Working through changes to a two-helix interface on a VapC-family toxin

The target here is a type II toxin-antitoxin system VapC family toxin from Brevundimonas sp.; proteins of this family are typically RNA-cutting enzymes held in check by a partner antitoxin. The sequence may be one domain of it. Every structure and every binding outcome below was computed, not measured at the bench.

Target sequence: MTEYVIDTSAVVAFLLNEPGGDAVAPFLASALLNSVNLTEVVTRLVRGGYDPMRAHYLGCKVIDHDTDLADRAGRLWTGTARLGLSLGDRACLALALREGLPILTGDRPWARLDIGVDVRLIR

The binder is a 65-residue minibinder, and this is where it began.

Starting design: MKEELLKETIEQIIKALESMEKKLESAEEVLKGDPEYRGKSFNIIRLVAYFDIKQILENYKEKVQ

This is the structural model for those sequences.
């Protein structure tokens, strides 16, 4: 079973039935999710009028964005700034790089990253 | 008014079930050789679809009061 670090766009595509959400479904139970990205998922659910409890049924391993990951994410600025990636995006990337795992994402520009992460697109 | 709201609610439920079916098909194909994770994925997919439909019905109930 391939383990992925999953980003906010892929989780939202699954939860809100956006394009590519069906491609995410097989990987949720084995996926890692940075707690910053969980914040973004919960925010999207609240803003959309959905019950945020949905974020608790993903089956993912939620990884706390601690001091180590925060430092790693900050150091990614140089390799990611040209794509305009957010703090949450860099948090996701930092987790993937630390764990040596590929990322599952719906954000096509991530495929152009040259920072040592394997990116798999859902759409 | 009530007729249109009911029609919209039924359409939302149908779409939720179709989305669930696509997710189950994807998990069945990808996890064909991994029954443990296939079972976990099925449970997640069904649970999320259950809550989708429950919210659609709760929204309808509030609007018809």
């Amino acid at each position: 079973m391939t383990e992925y670090v999953i980003d906010t766009s892929a989780v939202v595509a699954f939860l809100l039935n956006e394009p590519g959400g069906d491609a995410v479904a097989p990987f949720l139970a084995s996926a890692l999710l940075n707690s910053v990205n969980l914040t973004e998922v919960v925010t999207r659910l609240v803003r959309g009028g959905y019950d945020p409890m949905r974020a608790h049924y993903l089956g993912c391993k939620v990884i706390d964005h601690d001091t180590d990951l925060a430092d790693r994410a900050g150091r990614l600025w140089t390799g990611t700034a040209r794509l305009g990636l957010s703090l949450g995006d860099r948090a996701c990337l930092a987790l993937a790089l630390r764990e040596g795992l590929p990322i599952l994402t719906g954000d096509r520009p991530w495929a152009r990253l040259d920072i040592g992460v394997d990116v798999r697109l859902i759409r | 008014m009530k007729e249109e709201l009911l029609k919209e609610t039924i359409e939302q439920i149908i779409k939720a079930l179709e989305s669930m079916e696509k997710k189950l098909e994807s998990a069945e194909e990808v996890l064909k050789g991994d029954p443990e994770y296939r079972g976990k994925s099925f449970n997640i997919i069904r649970l999320v679809a259950y809550f989708d439909i429950k919210q659609i019905l709760e929204n309808y109930k509030e609007k018809v009061q």

In the predicted complex, two binder helices lay against the target. Helix 1 used S19, K23, S26, V30 and L31. Of these, K23 reached furthest into the polar side of the site, with hydrogen bonds to the backbone of target F14 and to target N17, while V30 and L31 covered target P26, F27 and M1. Helix 2 supplied a greasy middle (Y37, I44, I45, L47, V48, F51) and a polar end, where D52 formed a salt bridge with target R54 and Q55 hydrogen-bonded to R54 and to the backbone of target D51. Each mutant below is compared with the current lead at that point, beginning with this design.

1. K23N/I44L. The thing to know about this pair is that it was predicted to weaken the interaction with the target. K23, on helix 1, had hydrogen bonds to the F14 backbone and to N17 of the target; N23 kept only packing against target F14 and A25. On helix 2, I44 had touched target F14, A29, L58 and G59, and L44 held on to L58 alone. Asparagine is shorter and uncharged, which may explain the lost reach at 23, but the two changes can't be separated here. The starting design stayed the current lead.

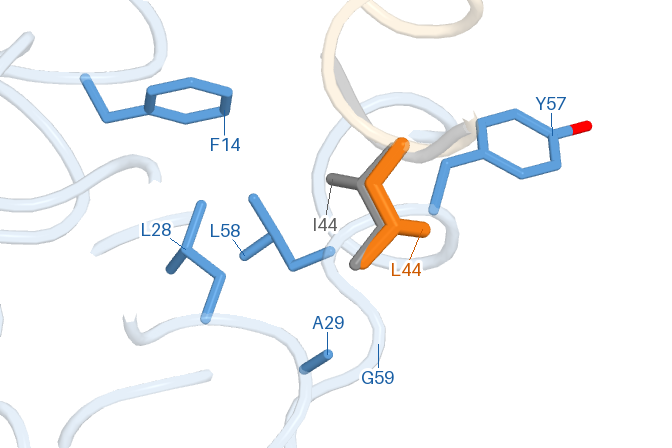
Close-up of I44L, with the old side chain in gray, the new one in orange and the target's F14, L28, A29, Y57, L58 and G59 in blue. In every panel, a dashed line is a polar contact in that particular model; the text follows the consensus of the predictions, so the two can differ.

2. S26A. This mutant was expected to bind the target less avidly than the current lead. S26 sits on helix 1, where its side chain hydrogen-bonded to the backbone of target D22. A26 made only marginal contact with target D22 and P26. Binder K22 moved in on D22, and binder S41 gained a hydrogen bond to the A25 backbone, but neither made up for the change in the prediction. The likely reason is simple: alanine has no hydroxyl. The lead was unchanged.

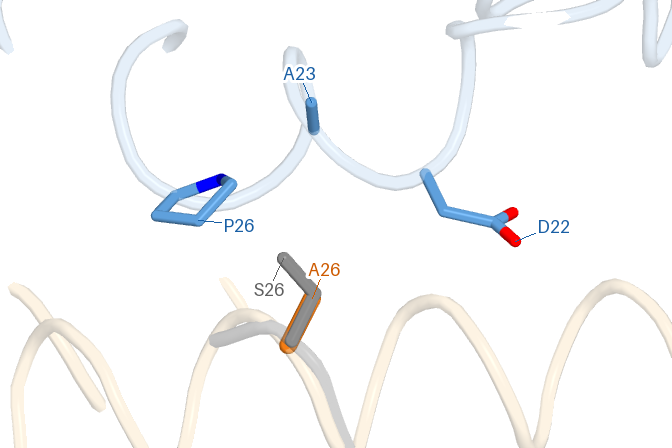
Close-up of S26A beside target residues D22, A23 and P26.

3. A27L/D52N. Computed for this pair: far weaker binding to the target. A27, on helix 1, had only grazed target P26, while D52, on helix 2, held the salt bridge with target R54. The mutant gave no reliable predicted pose, so its new contacts can't be read. Asparagine is neutral and can't keep a salt bridge, which probably hurt, though the bulkier L27 came along with it and could share the blame. The lead stayed put.

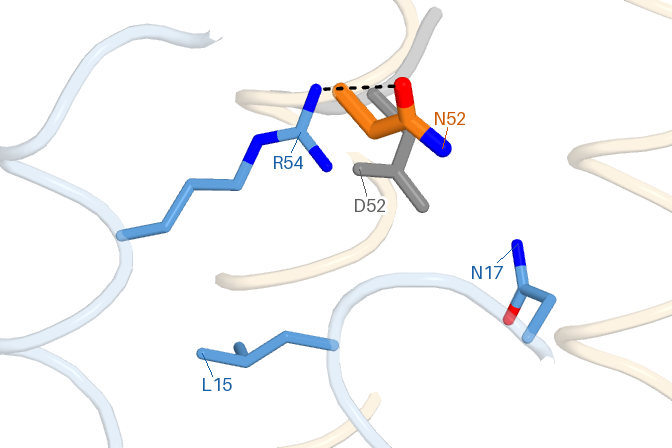
Close-up of D52N beside target residues L15, N17 and R54.

4. L47F. The thing to know about this change is that it was predicted to leave the interaction with the target about where it was. L47 lies on helix 2 and rested against target Y57; F47 did the same. Both side chains are large and hydrophobic, so a tyrosine neighbor could plausibly accept either. With nothing to choose between them, the current lead kept its leucine.

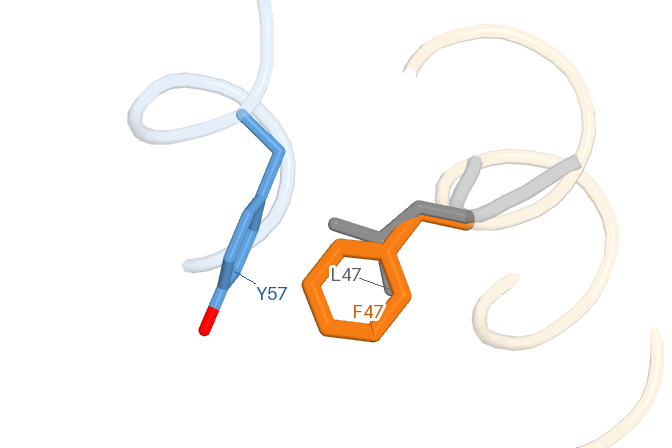
Close-up of L47F beside target residue Y57.

5. L31F/I44L. This mutant was modelled as binding the target far less avidly than the current lead. L31, near the end of helix 1, had covered target M1 and P26, and I44, on helix 2, had covered F14, A29, L58 and G59. No trustworthy pose came out for the double change, so there are no new contacts to interpret. Phenylalanine is bulkier than leucine and may not have fitted, but the pair doesn't show which change did the damage. It was not carried forward.

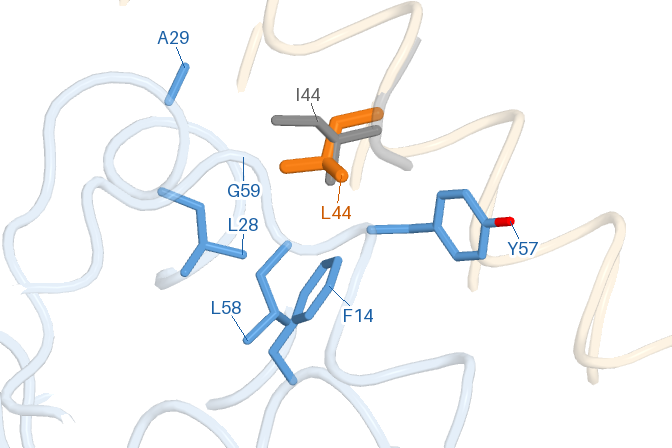
Close-up of I44L, from the L31F/I44L pair, beside target residues F14, L28, A29, Y57, L58 and G59.

6. I44A. Computed for this one: much weaker binding to the target. This was position 44 on its own. Isoleucine had spanned target F14, A29, L58 and G59 from the middle of helix 2, and A44 reached only L58. Binder S41 picked up a hydrogen bond to the backbone of target A25, which was no rescue in the prediction. Alanine is much smaller, so the likeliest explanation is lost hydrophobic contact. The lead kept I44.

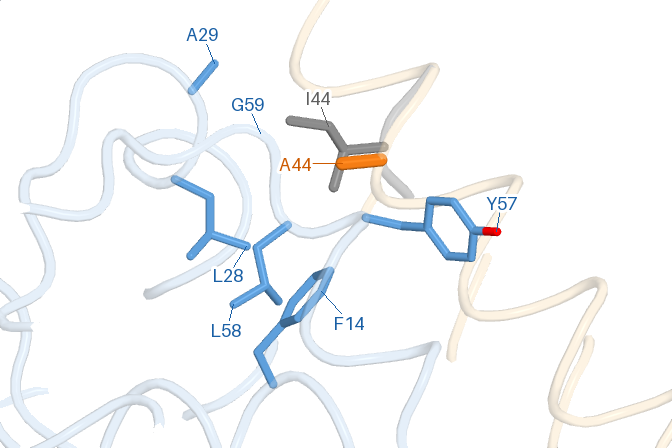
Close-up of I44A beside target residues F14, L28, A29, Y57, L58 and G59.

7. I44M. The thing to know about this mutant is that it was predicted to weaken the interaction with the target, though less drastically than alanine did. M44 still touched target F14 and L58 and added L28, but it gave up A29 and G59. Contacts nearby went too: binder S26 on target D22, K40 on A29 and V48 on L15. Methionine is hydrophobic and far from small, so bulk alone doesn't seem to be enough; side-chain shape may matter as well. The lead remained as it was.

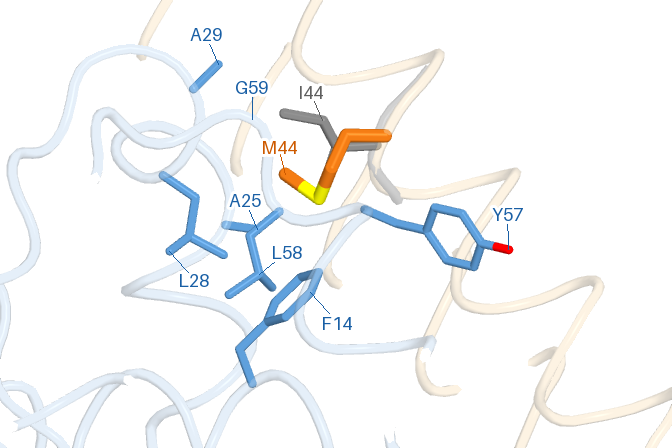
Close-up of I44M beside target residues F14, A25, L28, A29, Y57, L58 and G59.

8. Y37V. This mutant was expected to bind the target less avidly than the current lead. Y37, early in helix 2, lay over target M1, A29 and S30. V37 had no lasting contact with the target at all. Binder K40 also let go of A29, and S41 lost its hydrogen bond to the backbone of target P26. Valine is much smaller than tyrosine and has no ring, so it probably just fell short. Y37 stayed in the lead.

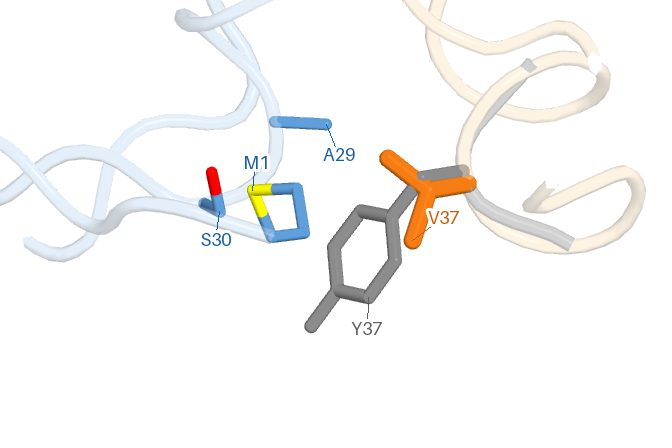
Close-up of Y37V beside target residues M1, A29 and S30.

9. K40R/F51Y. Computed for this pair: essentially unaltered binding to the target. Both positions are on helix 2. K40 had rested on target A29; R40 did that and added a hydrogen bond to the A29 backbone. F51 had stacked up against target Y57, and so did Y51. Each swap was conservative, positive for positive and aromatic for aromatic, which fits the flat result. The extra hydrogen bond brought no visible gain in the prediction, and the lead was retained.

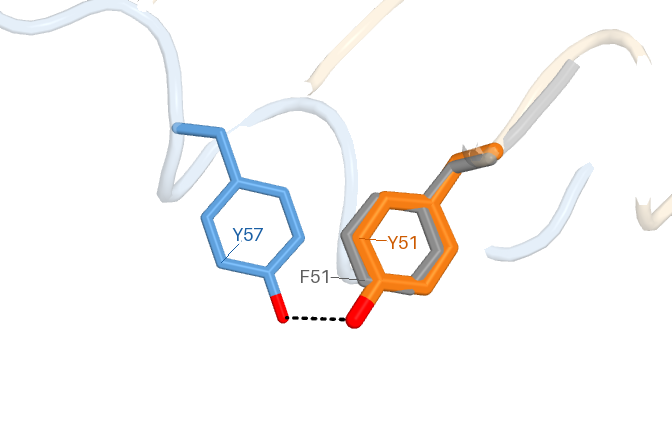
Close-up of F51Y beside target residue Y57.

10. V30Q. The thing to know about this change is that it was predicted to weaken the interaction with the target. V30, on helix 1, covered target P26 and F27, two hydrophobic residues. Q30 still touched P26 but lost F27 and formed no hydrogen bond in exchange. Putting a polar amide against a greasy patch is a plausible cost. The current lead kept valine here.

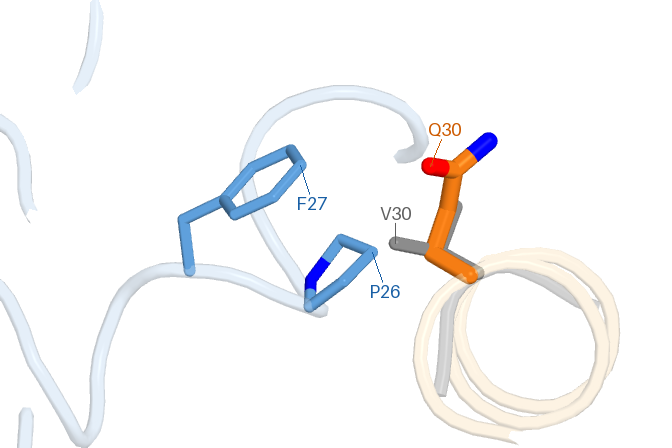
Close-up of V30Q beside target residues P26 and F27.

11. I45V/Q55H. This mutant was predicted to bind the target more avidly than the current lead. Both changes are on helix 2. V45 kept target F14 but dropped A25. H55 gave up the hydrogen bonds that Q55 had made to target R54 and to the D51 backbone, and settled against target Y50, perhaps as one aromatic ring beside another. Elsewhere, binder D52 gained a hydrogen bond to target N17, the backbone of binder F51 gained one to R54, and S41 switched from the P26 backbone to that of A25. S26 lost its packing on D22. Which of the two changes helped can't be told. Both were carried forward, making this the new current lead.

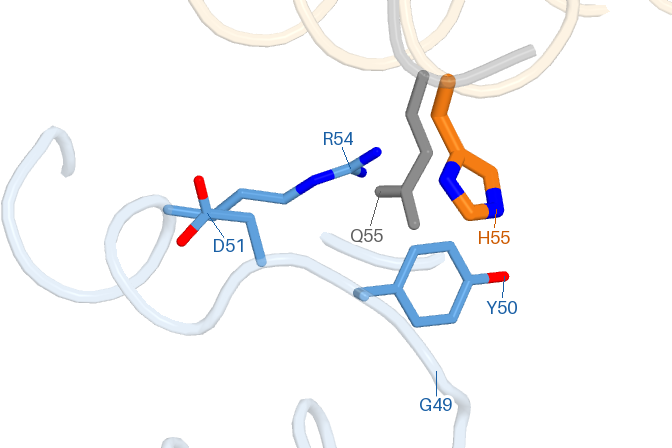
Close-up of Q55H beside target residues G49, Y50, D51 and R54.

12. K23R. Computed for this mutant, against the new lead: far weaker binding to the target. The contacts don't obviously explain it. R23 kept the hydrogen bonds to the F14 backbone and N17 of the target and even added a salt bridge with target D22. It did lose A25, and its neighbor S26 lost both its hydrogen bond to the D22 backbone and its contact with P26. Arginine is larger than lysine, so crowding on helix 1 is one guess. The lead kept K23.

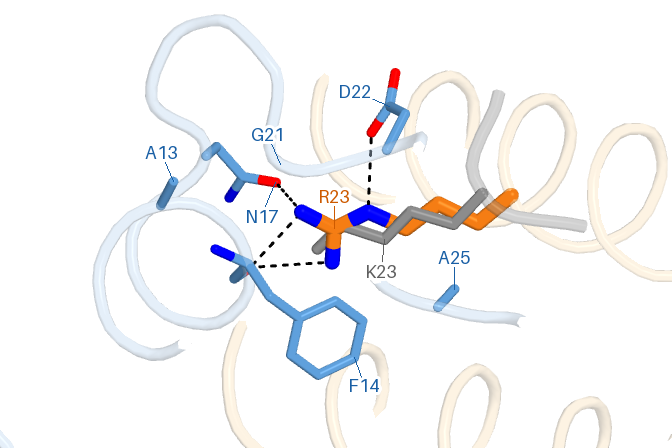
Close-up of K23R beside target residues A13, F14, N17, G21, D22 and A25.

13. V45A/D52T. The thing to know about this pair is that it was predicted to weaken the interaction with the target severely. In the lead, V45 touched target F14, and D52 held both its salt bridge with R54 and its hydrogen bond to N17. The modelled pose was too uncertain to show what replaced them. Threonine carries no charge, so the salt bridge could not survive, but trimming V45 to alanine may have contributed too. Neither change was kept.

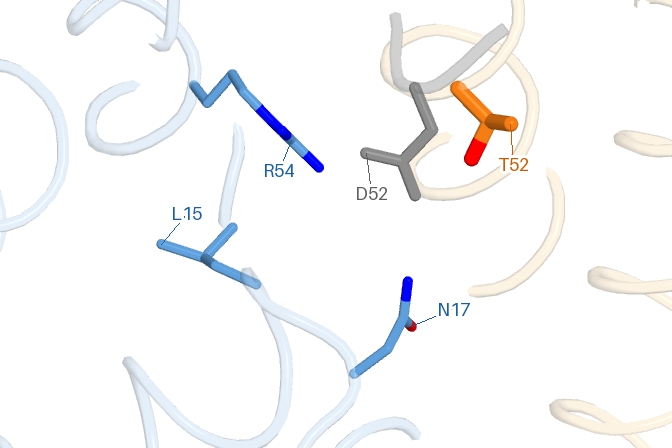
Close-up of D52T beside target residues L15, N17 and R54.

14. D52Y. This mutant was expected to bind the target far less avidly than the current lead, and here position 52 was changed alone. D52 had paired with target R54 and hydrogen-bonded to N17. With tyrosine there, no dependable pose was predicted, so its contacts are unknown. Loss of the negative charge facing R54 is the natural suspect, and it would also suit the two earlier pairs that altered D52. The aspartate stayed.

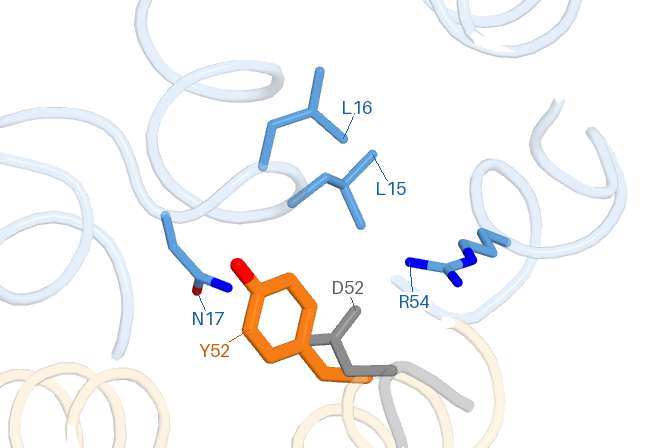
Close-up of D52Y, laid onto the earlier design's pose, beside target residues L15, L16, N17 and R54.

15. K23N/S41M. Computed for this pair: much weaker binding to the target. N23 touched target D22 and A25 but lost F14 entirely, along with the hydrogen bond to N17. On helix 2, S41 had hydrogen-bonded to the A25 backbone, and M41 found no stable contact. Binder S19, A27 and V30 gained contacts with N17, P26 and M1, while S26, L31 and Y37 lost some of theirs. Methionine has no hydroxyl to replace serine's, but the share owed to each change is unknown. The lead held.

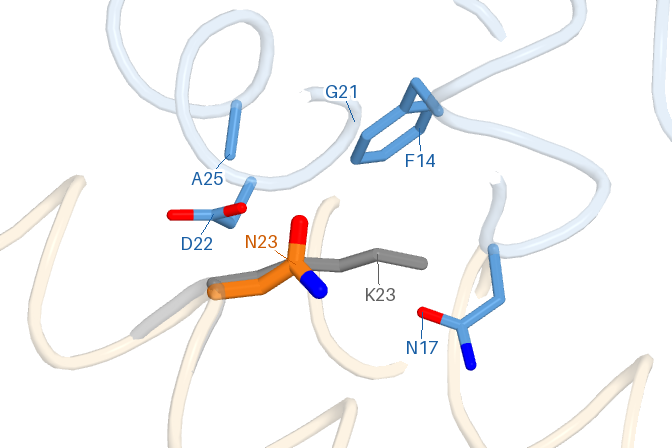
Close-up of K23N beside target residues F14, N17, G21, D22 and A25.

16. K22E/F51V. The thing to know about this pair is that it was predicted to weaken the interaction with the target. K22, on helix 1, had lain against target D22; E22 hardly touched it. On helix 2, V51 still met target Y57 and also R54, but the backbone hydrogen bond from position 51 to R54 was gone. A glutamate near an aspartate puts two negative charges close together, a plausible penalty, though the smaller V51 may matter as much. Neither change went forward.

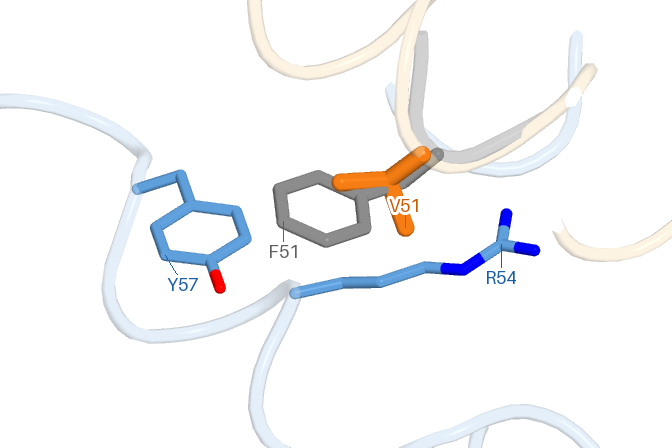
Close-up of F51V beside target residues R54 and Y57.

17. V48N. This mutant was predicted to bind the target more avidly than the current lead. V48, on helix 2, had only packed against target F14 and L15. N48 kept both of those contacts and added side-chain hydrogen bonds to the backbone of F14 and L15 and to R54. Binder S26 also regained D22, while F51 traded its backbone hydrogen bond to R54 for packing against it. Asparagine can hydrogen-bond where valine's side chain can't, which probably accounts for the gain. V48N joined I45V and Q55H in the new current lead.

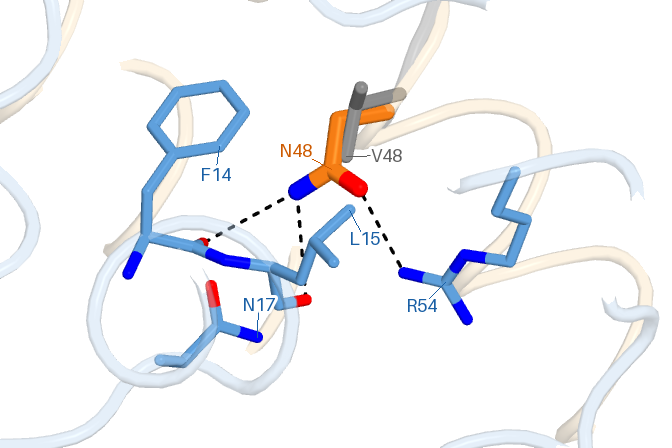
Close-up of V48N beside target residues F14, L15, N17 and R54.

18. F51D. Computed for this mutant: weaker binding to the target. F51 had packed against target R54 and Y57 from helix 2. D51 stayed near R54, with no salt bridge predicted, and lost Y57. Binder I44 also let go of L28, and N48 lost its hydrogen bond to the L15 backbone. A small charged side chain is a poor substitute for a ring beside a tyrosine, which is the likely reason. The lead kept F51.

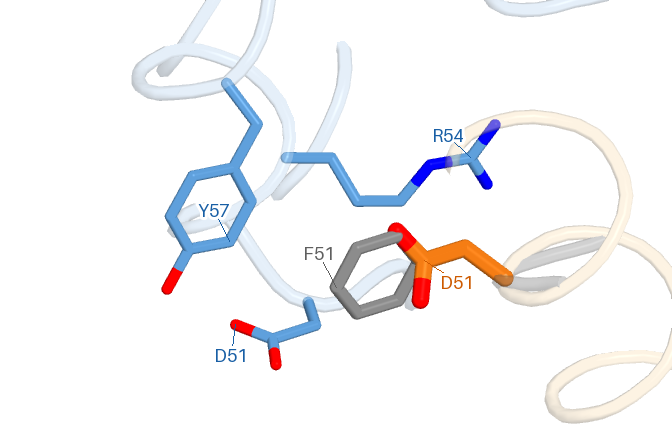
Close-up of F51D beside target residues D51, R54 and Y57.

19. L31I. The thing to know about this change is that it was predicted to weaken the interaction with the target, even though I31 touched the same target residues as L31 had, M1 and P26. The one recorded loss was the hydrogen bond from binder S41 to the A25 backbone. Leucine and isoleucine are equal in size but branch differently, so shape may be involved; the contacts don't settle it. The lead was left as it stood.

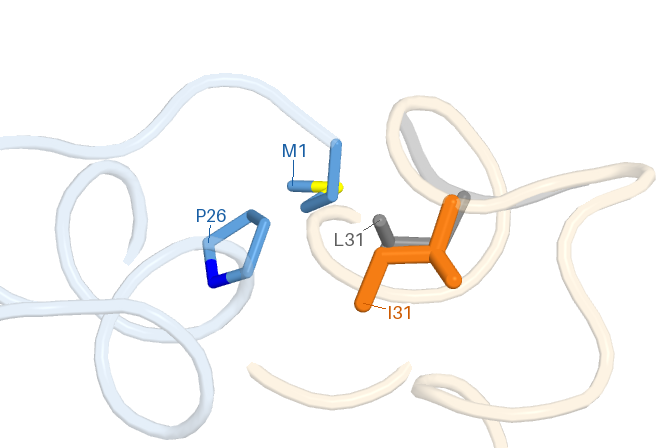
Close-up of L31I beside target residues M1 and P26.

The best design overall was therefore the start plus I45V, Q55H and V48N, predicted to bind far more strongly than the starting design, with a confidently modelled interface.

Final design: MKEELLKETIEQIIKALESMEKKLESAEEVLKGDPEYRGKSFNIVRLNAYFDIKHILENYKEKVQ

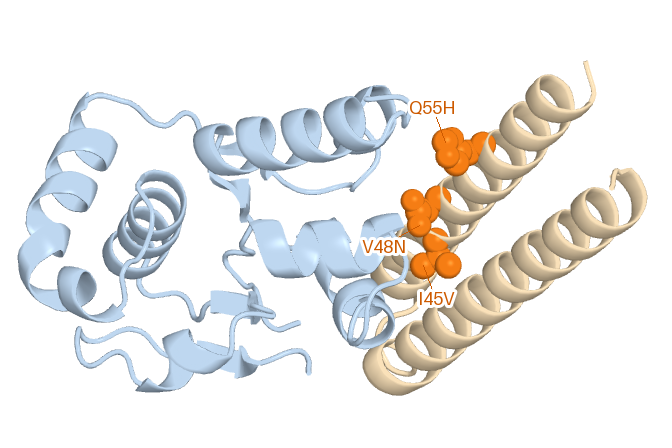
The whole final complex, with the target in pale blue, the binder in pale orange and the side chains that differ from the start as orange spheres.

What does this target want from a binder? The predictions favor a hydrophobic core on helix 2 with polar contacts around it. Position 44 should be isoleucine: alanine and methionine both lost ground alone, and leucine did so in two pairs. Position 37 wants tyrosine's reach over M1, A29 and S30. Position 51 wants an aromatic ring against Y57; tyrosine looked as good as phenylalanine when paired with K40R, aspartate was worse, and valine was worse in a pair. Position 47 accepts leucine or phenylalanine. On helix 1, valine at 30 and leucine at 31 suit the greasy patch around P26.

The polar positions look just as particular. D52 should keep its negative charge facing R54, since every replacement was predicted to be much worse, including tyrosine on its own. K23 should stay lysine: arginine failed alone, and asparagine did poorly in two pairs. S26 earns its place through its hydroxyl, and S41 probably does too, though it was only changed alongside K23. Asparagine at 48 is the clearest gain, adding hydrogen bonds without giving up contact. Valine at 45 and histidine at 55 are favored as a pair, with their separate worth unknown.

What to avoid, then, is a polar side chain over P26 and F27, a shortened side chain in the helix 2 core, and any loss of charge opposite R54. Negative charge near D22 also looks unwise, though that rests on a pair. An added contact is no guarantee either: K23R gained a salt bridge and was still predicted to bind far more weakly.